# Tuning an antibody against a DUF433 protein

The target is a DUF433 domain-containing protein from Halobacteria: MFGNARILLNHLNNKYGIVMVRVVETEGVLGGKPRIKGTRVSAEQVYEMYRQKDMSPTEIAEILPSVDLEGVESAIMYEQSC

The starting binder is an antibody Fv: VH: QVQLQESGAELVRPGASVKLSCKASGYDLDDLLMNWVKQRPGQGLEWIGNIDLGNGKTNYNQKFKDKATLTVDKSSNTAYIQLSSPTSEDSAVYYCTRDNNYLDYWGQGTTLTVSA VL: DIQLTQSPALMSASPGEKVTMTCSASSSVYYVYWYQQKPRSSPKPWIYLTSNLVSGVPARFSGSGSGTSYSLTISSMEAEDAATYYCQQVSGGRLTFGGGTKLELK

HC and LC mark the antibody's heavy and light chains, and residues without either label belong to the target. Numbering is sequential along each chain and follows no antibody scheme. All structures here are predicted, and every change in binding is a computational model's estimate rather than a measurement.

The site combines loops and helices. The heavy chain meets the target loop from G38 to V41, along with Q45 and P65. The light chain covers a mostly helical surface, where hydrophobic M49, M55 and I63 lie among charged K53, E59 and E62. Each candidate is built from the current lead and compared with it.

## 1. HC L32→G + LC V90→Y

HC L32, in CDR-H1, has no consistent target contact, while LC V90, in CDR-L3, rests against I63. The candidate ranks far worse, and the model cannot place it reliably. Tyrosine may be too large for the space beside I63, or glycine may loosen CDR-H1.

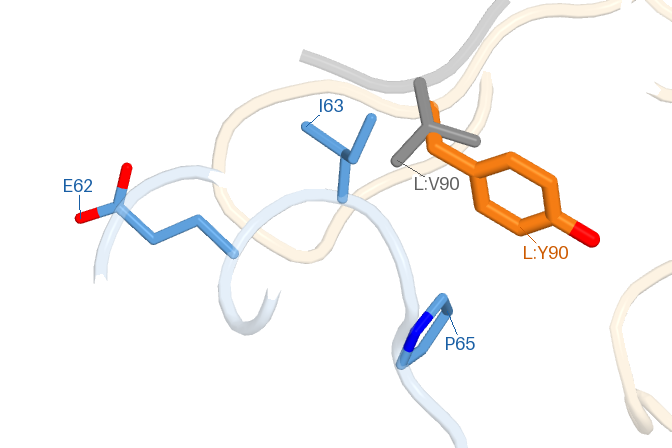
LC V90→Y near E62, I63 and P65, with the old side chain in gray, the new one in orange and target residues in blue. These views use one predicted model apiece and draw its polar contacts as dashes; only those that persist from model to model count as bonds in the text.

## 2. HC N100→D + LC L95→Y

HC N100, in CDR-H3, lies against T39 and R40 and hydrogen-bonds to the R40 backbone. LC L95, in CDR-L3, makes no lasting contact. This pair ranks better and becomes the current lead.

The aspartate keeps the old contacts and adds packing and a hydrogen bond with S66, while the tyrosine grazes P65. Elsewhere, the LC Y30 backbone gains a bond to K53, HC D30 leaves G38, and LC G93 loses its backbone bond with E62. A negative charge near R40 may help, but either mutation could be responsible.

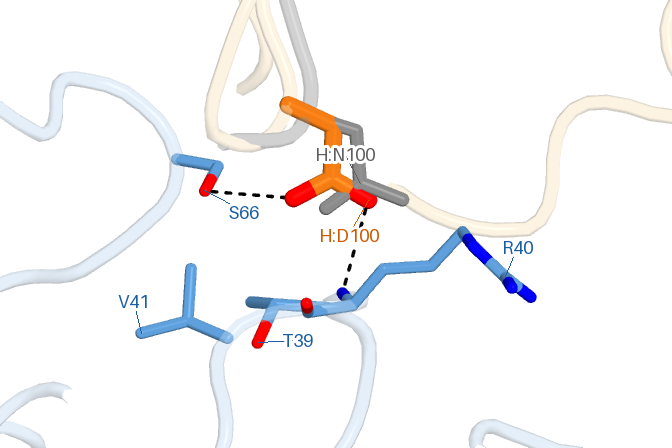
HC N100→D beside target residues T39, R40, V41 and S66.

## 3. LC Y30→K + LC L49→S

LC Y30, in CDR-L1, touches M55 and E59, hydrogen-bonding to E59 and, through its backbone, to K53. LC L49, in CDR-L2, leans on Q45. Replacing both is expected to reduce affinity sharply, and no dependable binding pose emerges. Lysine could in principle pair with E59, but that probably cannot make up for losing the ring and leucine surfaces.

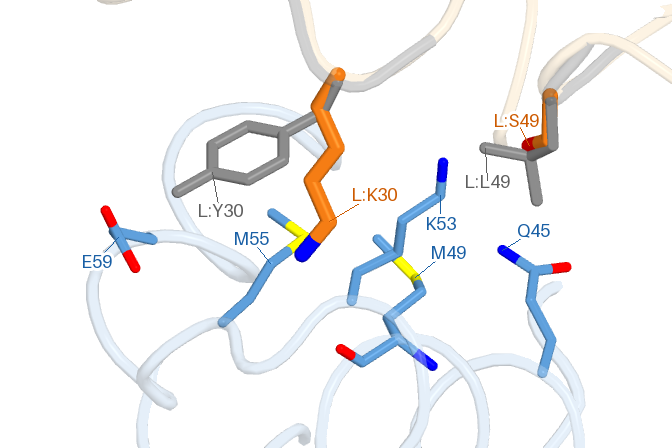
LC Y30→K + LC L49→S laid onto the current lead's pose, with Q45, M55 and E59.

## 4. HC L33→E + LC L49→I

HC L33, in CDR-H1, sits against P65, and LC L49 against Q45. The result ranks far worse, with its placement uncertain. Putting a charge against proline's nonpolar ring is a plausible cost, though isoleucine's different branching could also matter.

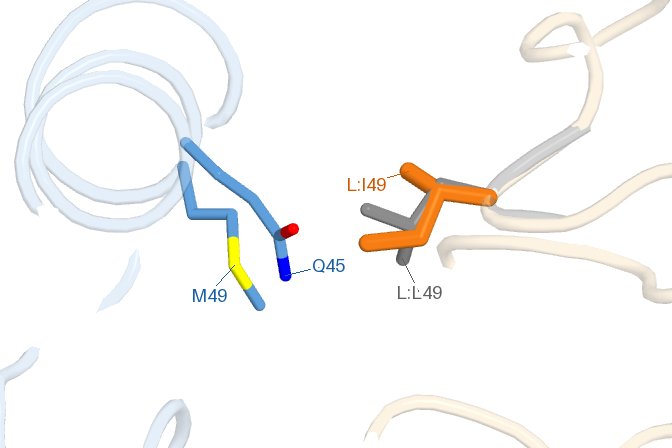
LC L49→I overlaid on the current lead's pose, near Q45 and M49.

## 5. HC D99→Q + HC N101→G

Both positions are in CDR-H3. HC D99 contacts P65, while HC N101 touches V41 and hydrogen-bonds to Q45 and the R40 backbone. This candidate ranks far below the lead and yields no trustworthy complex. Glycine removes the side-chain amide and adds flexibility, which may unsettle the loop, but the glutamine's share is unknown.

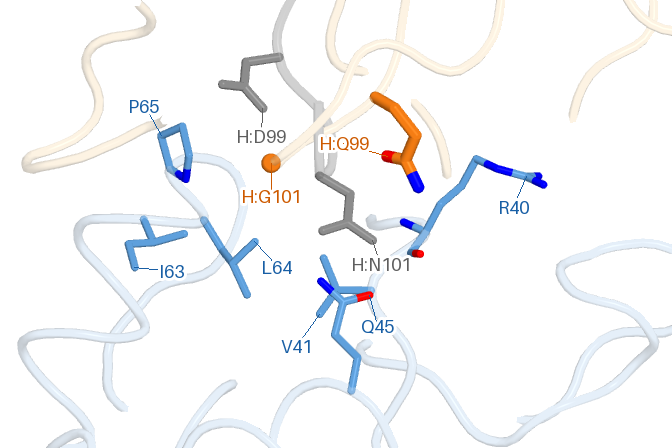
HC D99→Q + HC N101→G with R40, V41, Q45 and P65.

## 6. HC D100→Y

HC D100 nestles against T39, R40 and S66, bonding to S66 and the R40 backbone. Tyrosine here is expected to reduce affinity greatly. The model finds no convincing pose, perhaps because a large, rigid ring fits this polar spot poorly.

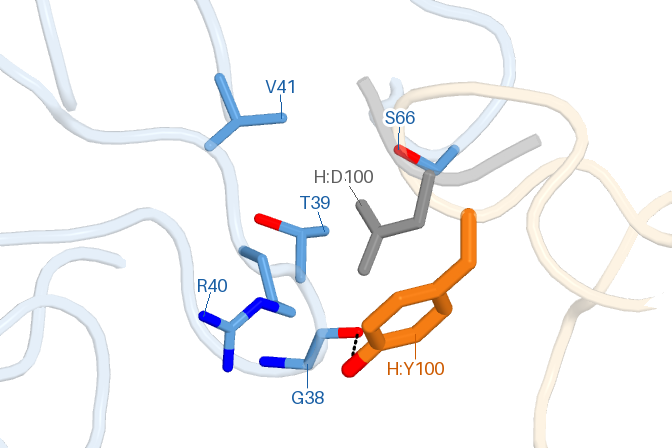
HC D100→Y among G38, T39, R40, V41 and S66.

## 7. HC N101→D + LC Y48→L

HC N101 engages R40, V41 and Q45, whereas the framework residue LC Y48 only brushes Q45. Together the mutations rank far worse, leaving the new contacts unresolved. Aspartate keeps asparagine's shape, but its side chain cannot donate a hydrogen bond, which may matter here. Losing the tyrosine could also weaken support for nearby loops.

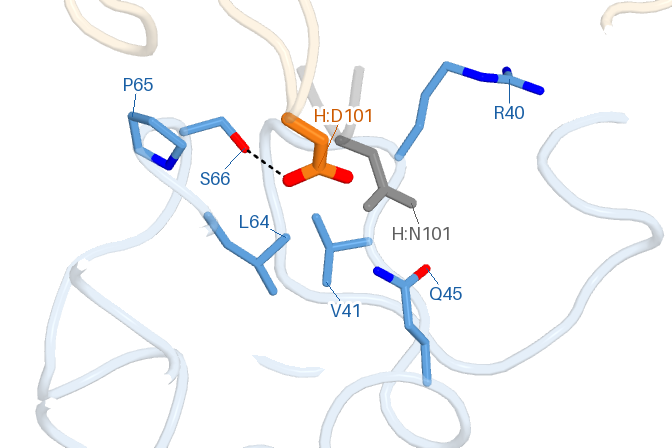
HC N101→D shown with R40, V41, Q45 and S66.

## 8. HC N101→W + LC Y31→R

HC N101 bridges the R40 loop and Q45, and LC Y31, in CDR-L1, lies across M49, K53 and I63. A large reduction in affinity is expected, and the predicted arrangement is unreliable. Tryptophan may crowd the asparagine's niche, while arginine would bring positive charge to a largely hydrophobic patch beside K53.

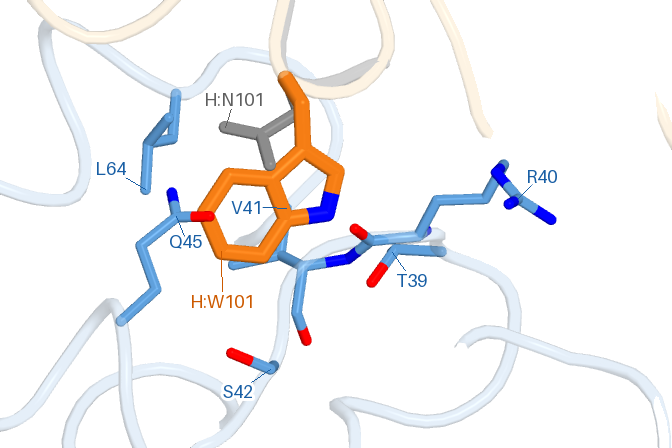
HC N101→W laid onto the current lead's pose, near R40, V41, S42 and Q45.

## 9. HC N101→Q

This mutation keeps the amide of HC N101, the residue contacting R40, V41 and Q45, and lengthens the side chain by one carbon. It ranks far worse, again without a credible pose. With no second mutation involved, the result suggests that the amide must sit at just the distance asparagine provides.

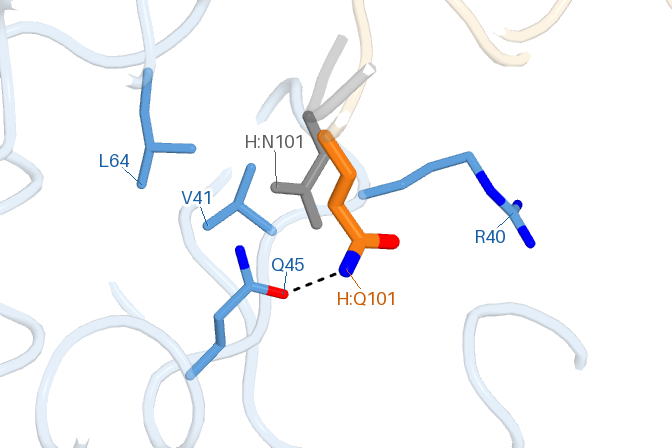
HC N101→Q next to R40, V41, Q45 and L64.

## 10. HC D31→S + LC G92→N

Neither HC D31 in CDR-H1 nor LC G92 in CDR-L3 contacts the target consistently. The pair is expected to enhance affinity, and both mutations join the current lead.

The serine stays out of contact, and the asparagine just reaches E62. Elsewhere, the HC N101 backbone bonds to S66 as HC D100 lets go of it, and LC V90 meets P65 as HC D99 leaves it. HC R98 also comes close to the like-charged R40. These mixed shifts do not clearly explain the gain.

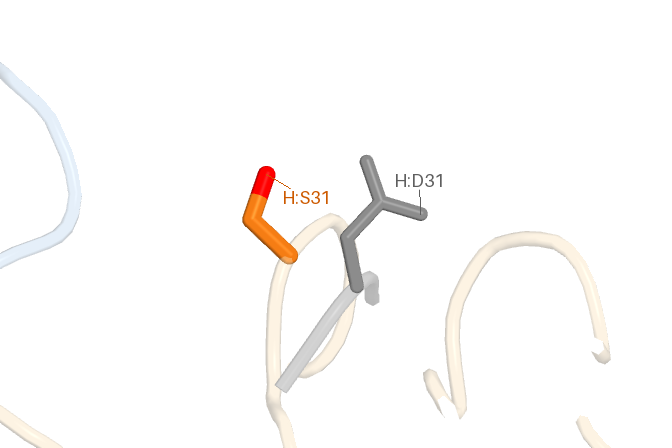
HC D31→S, with no target residue close enough to be drawn.

## 11. LC G93→R

In the current lead, LC G93 in CDR-L3 once again shares a backbone-to-backbone hydrogen bond with E62. Arginine ranks better and is carried forward.

It retains that bond, settles against E62 and P65, and adds hydrogen bonds to the backbone of A61, P65 and V67. The likely benefit is that arginine's long side chain delivers hydrogen-bond donors to exposed carbonyls where a target helix gives way to a loop.

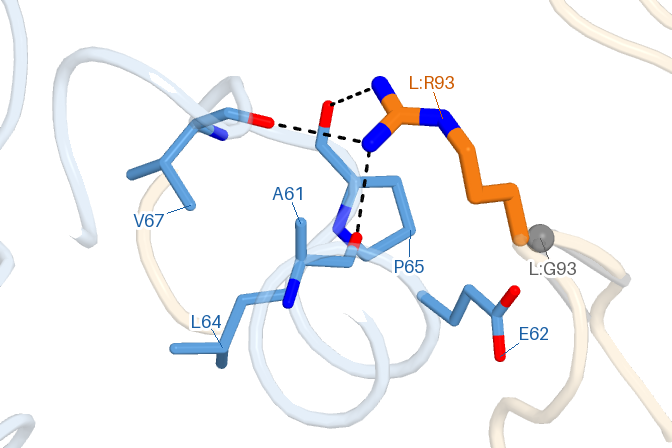
LC G93→R with A61, E62, P65 and V67.

## 12. HC D100→F + LC S91→D

HC D100 now contacts T39 and R40, bonding to the latter's backbone, and LC S91, in CDR-L3, skims E62 and I63. The candidate ranks worse.

Phenylalanine still touches T39 and R40, and its backbone bonds to R40 and S66. The new aspartate only grazes E62. HC N101 trades its S66 bond for contact with R40, and LC Y30 shifts its packing from E59 to I63. Removing a negative charge near R40, or adding one near E62, could explain the decline.

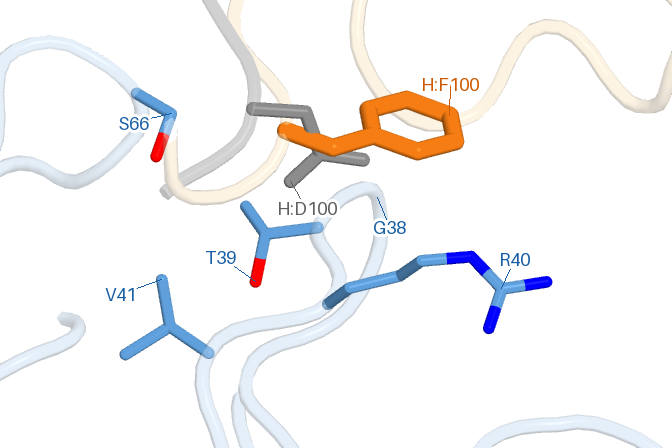
HC D100→F beside T39, R40 and S66.

## 13. HC N101→T + LC Y30→R

HC N101 touches V41 and bonds to Q45 and, through its backbone, S66. LC Y30 lies against M55 and E59 and bonds to E59. Changing both is expected to reduce affinity steeply, and the model settles on no clear pose. Threonine may lack the amide's reach, and arginine, like lysine earlier, may be a poor substitute for the ring.

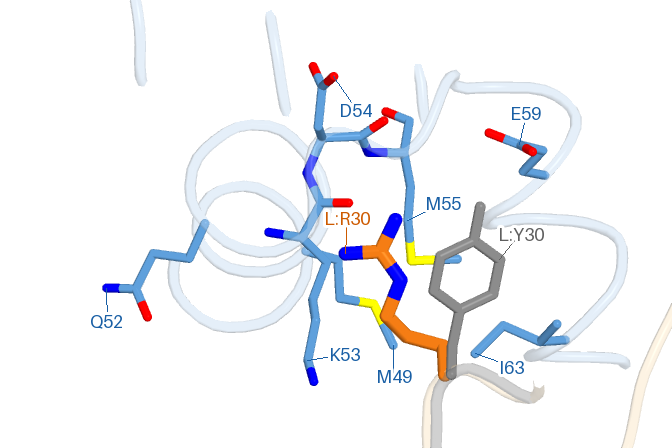
LC Y30→R overlaid on the current lead's pose, with K53, M55, E59 and I63.

## 14. LC N92→S

LC N92 makes only glancing contact with E62. With serine the design ranks about the same, so the lead keeps asparagine. Serine touches E62 just as lightly, suggesting that this position does not depend on the amide.

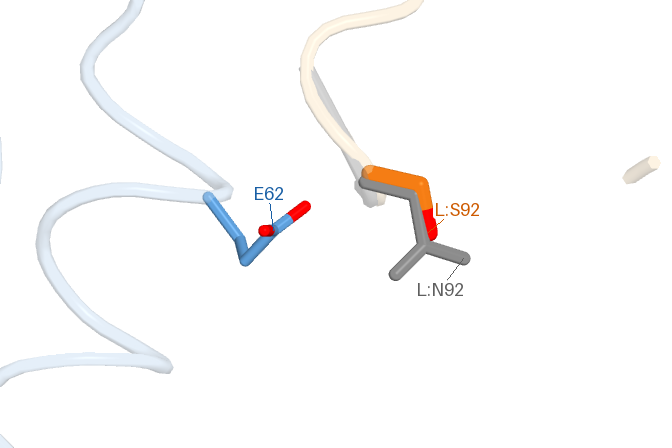
LC N92→S near E62.

## 15. LC V90→D + LC S91→Y

LC V90 rests on I63 and P65, while LC S91 sits at the fringe of E62 and I63. This combination ranks far worse and cannot be placed with confidence. Burying aspartate against nonpolar residues is probably costly, and the tyrosine may add crowding.

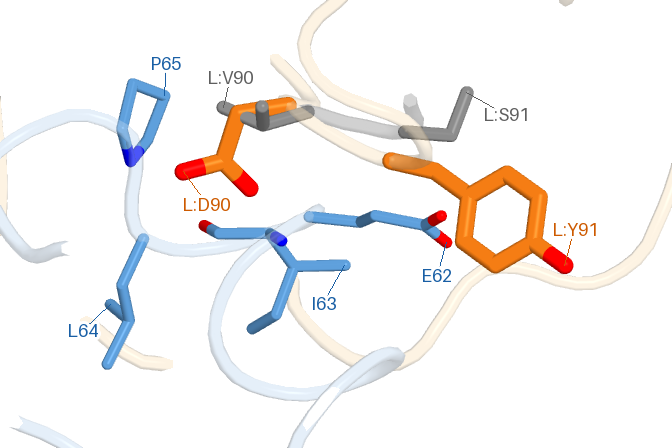
LC V90→D + LC S91→Y laid onto the current lead's pose, beside E62, I63, L64 and P65.

## 16. HC D100→Q

HC D100 lies along T39 and R40, bonded to the R40 backbone. Glutamine leaves predicted affinity essentially unchanged, and aspartate stays.

The new residue keeps the packing, pairs backbone to backbone with R40 and bonds to the G38 backbone. HC N101 gains contact with R40 but loses its S66 bond, and LC Y30 loses its packing against E59. These changes may cancel out, and a negative charge appears not to be essential here.

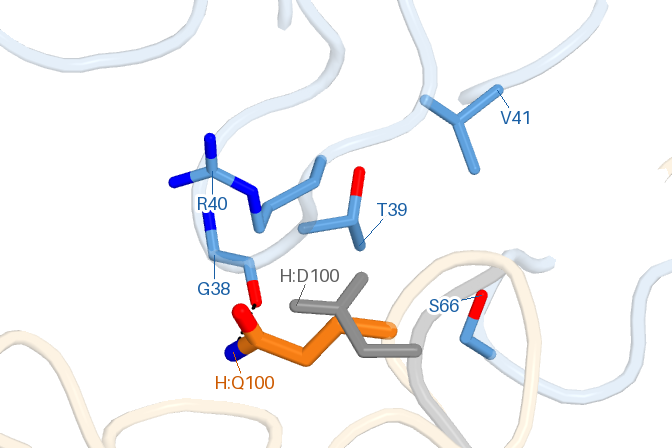
HC D100→Q with G38, T39, R40 and S66.

## The final design and what this target wants

The best design overall is candidate 11: VH: QVQLQESGAELVRPGASVKLSCKASGYDLDSLLMNWVKQRPGQGLEWIGNIDLGNGKTNYNQKFKDKATLTVDKSSNTAYIQLSSPTSEDSAVYYCTRDDNYLDYWGQGTTLTVSA VL: DIQLTQSPALMSASPGEKVTMTCSASSSVYYVYWYQQKPRSSPKPWIYLTSNLVSGVPARFSGSGSGTSYSLTISSMEAEDAATYYCQQVSNRRYTFGGGTKLELK

It carries HC D31→S + HC N100→D + LC G92→N + LC G93→R + LC L95→Y and ranks far better than the start. Its confidently predicted interface also includes a salt bridge between HC D28 and R40.

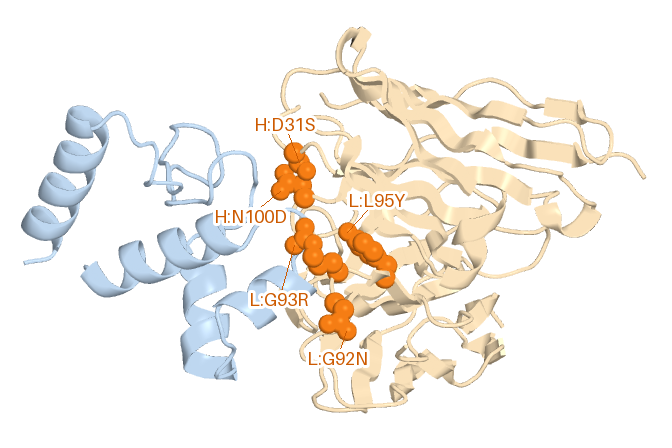
The whole final complex, with the target in pale blue, the binder in pale orange and side chains that differ from the start as orange spheres.

Along the R40 loop and Q45, the predictions favor polar residues of modest size. Asparagine is preferred at HC 101, where every candidate replacing it ranks far worse, although only glutamine is tested alone. HC 100 accepts aspartate or glutamine, while candidates with an aromatic ring there lose ground.

At the helix end around A61 to V67, the predictions favor arginine at LC 93, bonding to the target backbone. This is the only gain traceable to a single mutation. Next door, LC 92 takes asparagine or serine about equally well.

Across M49, M55, I63 and P65, the model prefers aromatic and aliphatic cover: tyrosines at LC 30, LC 31 and LC 95, leucines at HC 33 and LC 49, and a compact valine at LC 90. That evidence comes from paired mutations, so it is less certain for any one position. Still, it argues against swapping these side chains for charged ones, even when an opposite charge lies nearby on the target.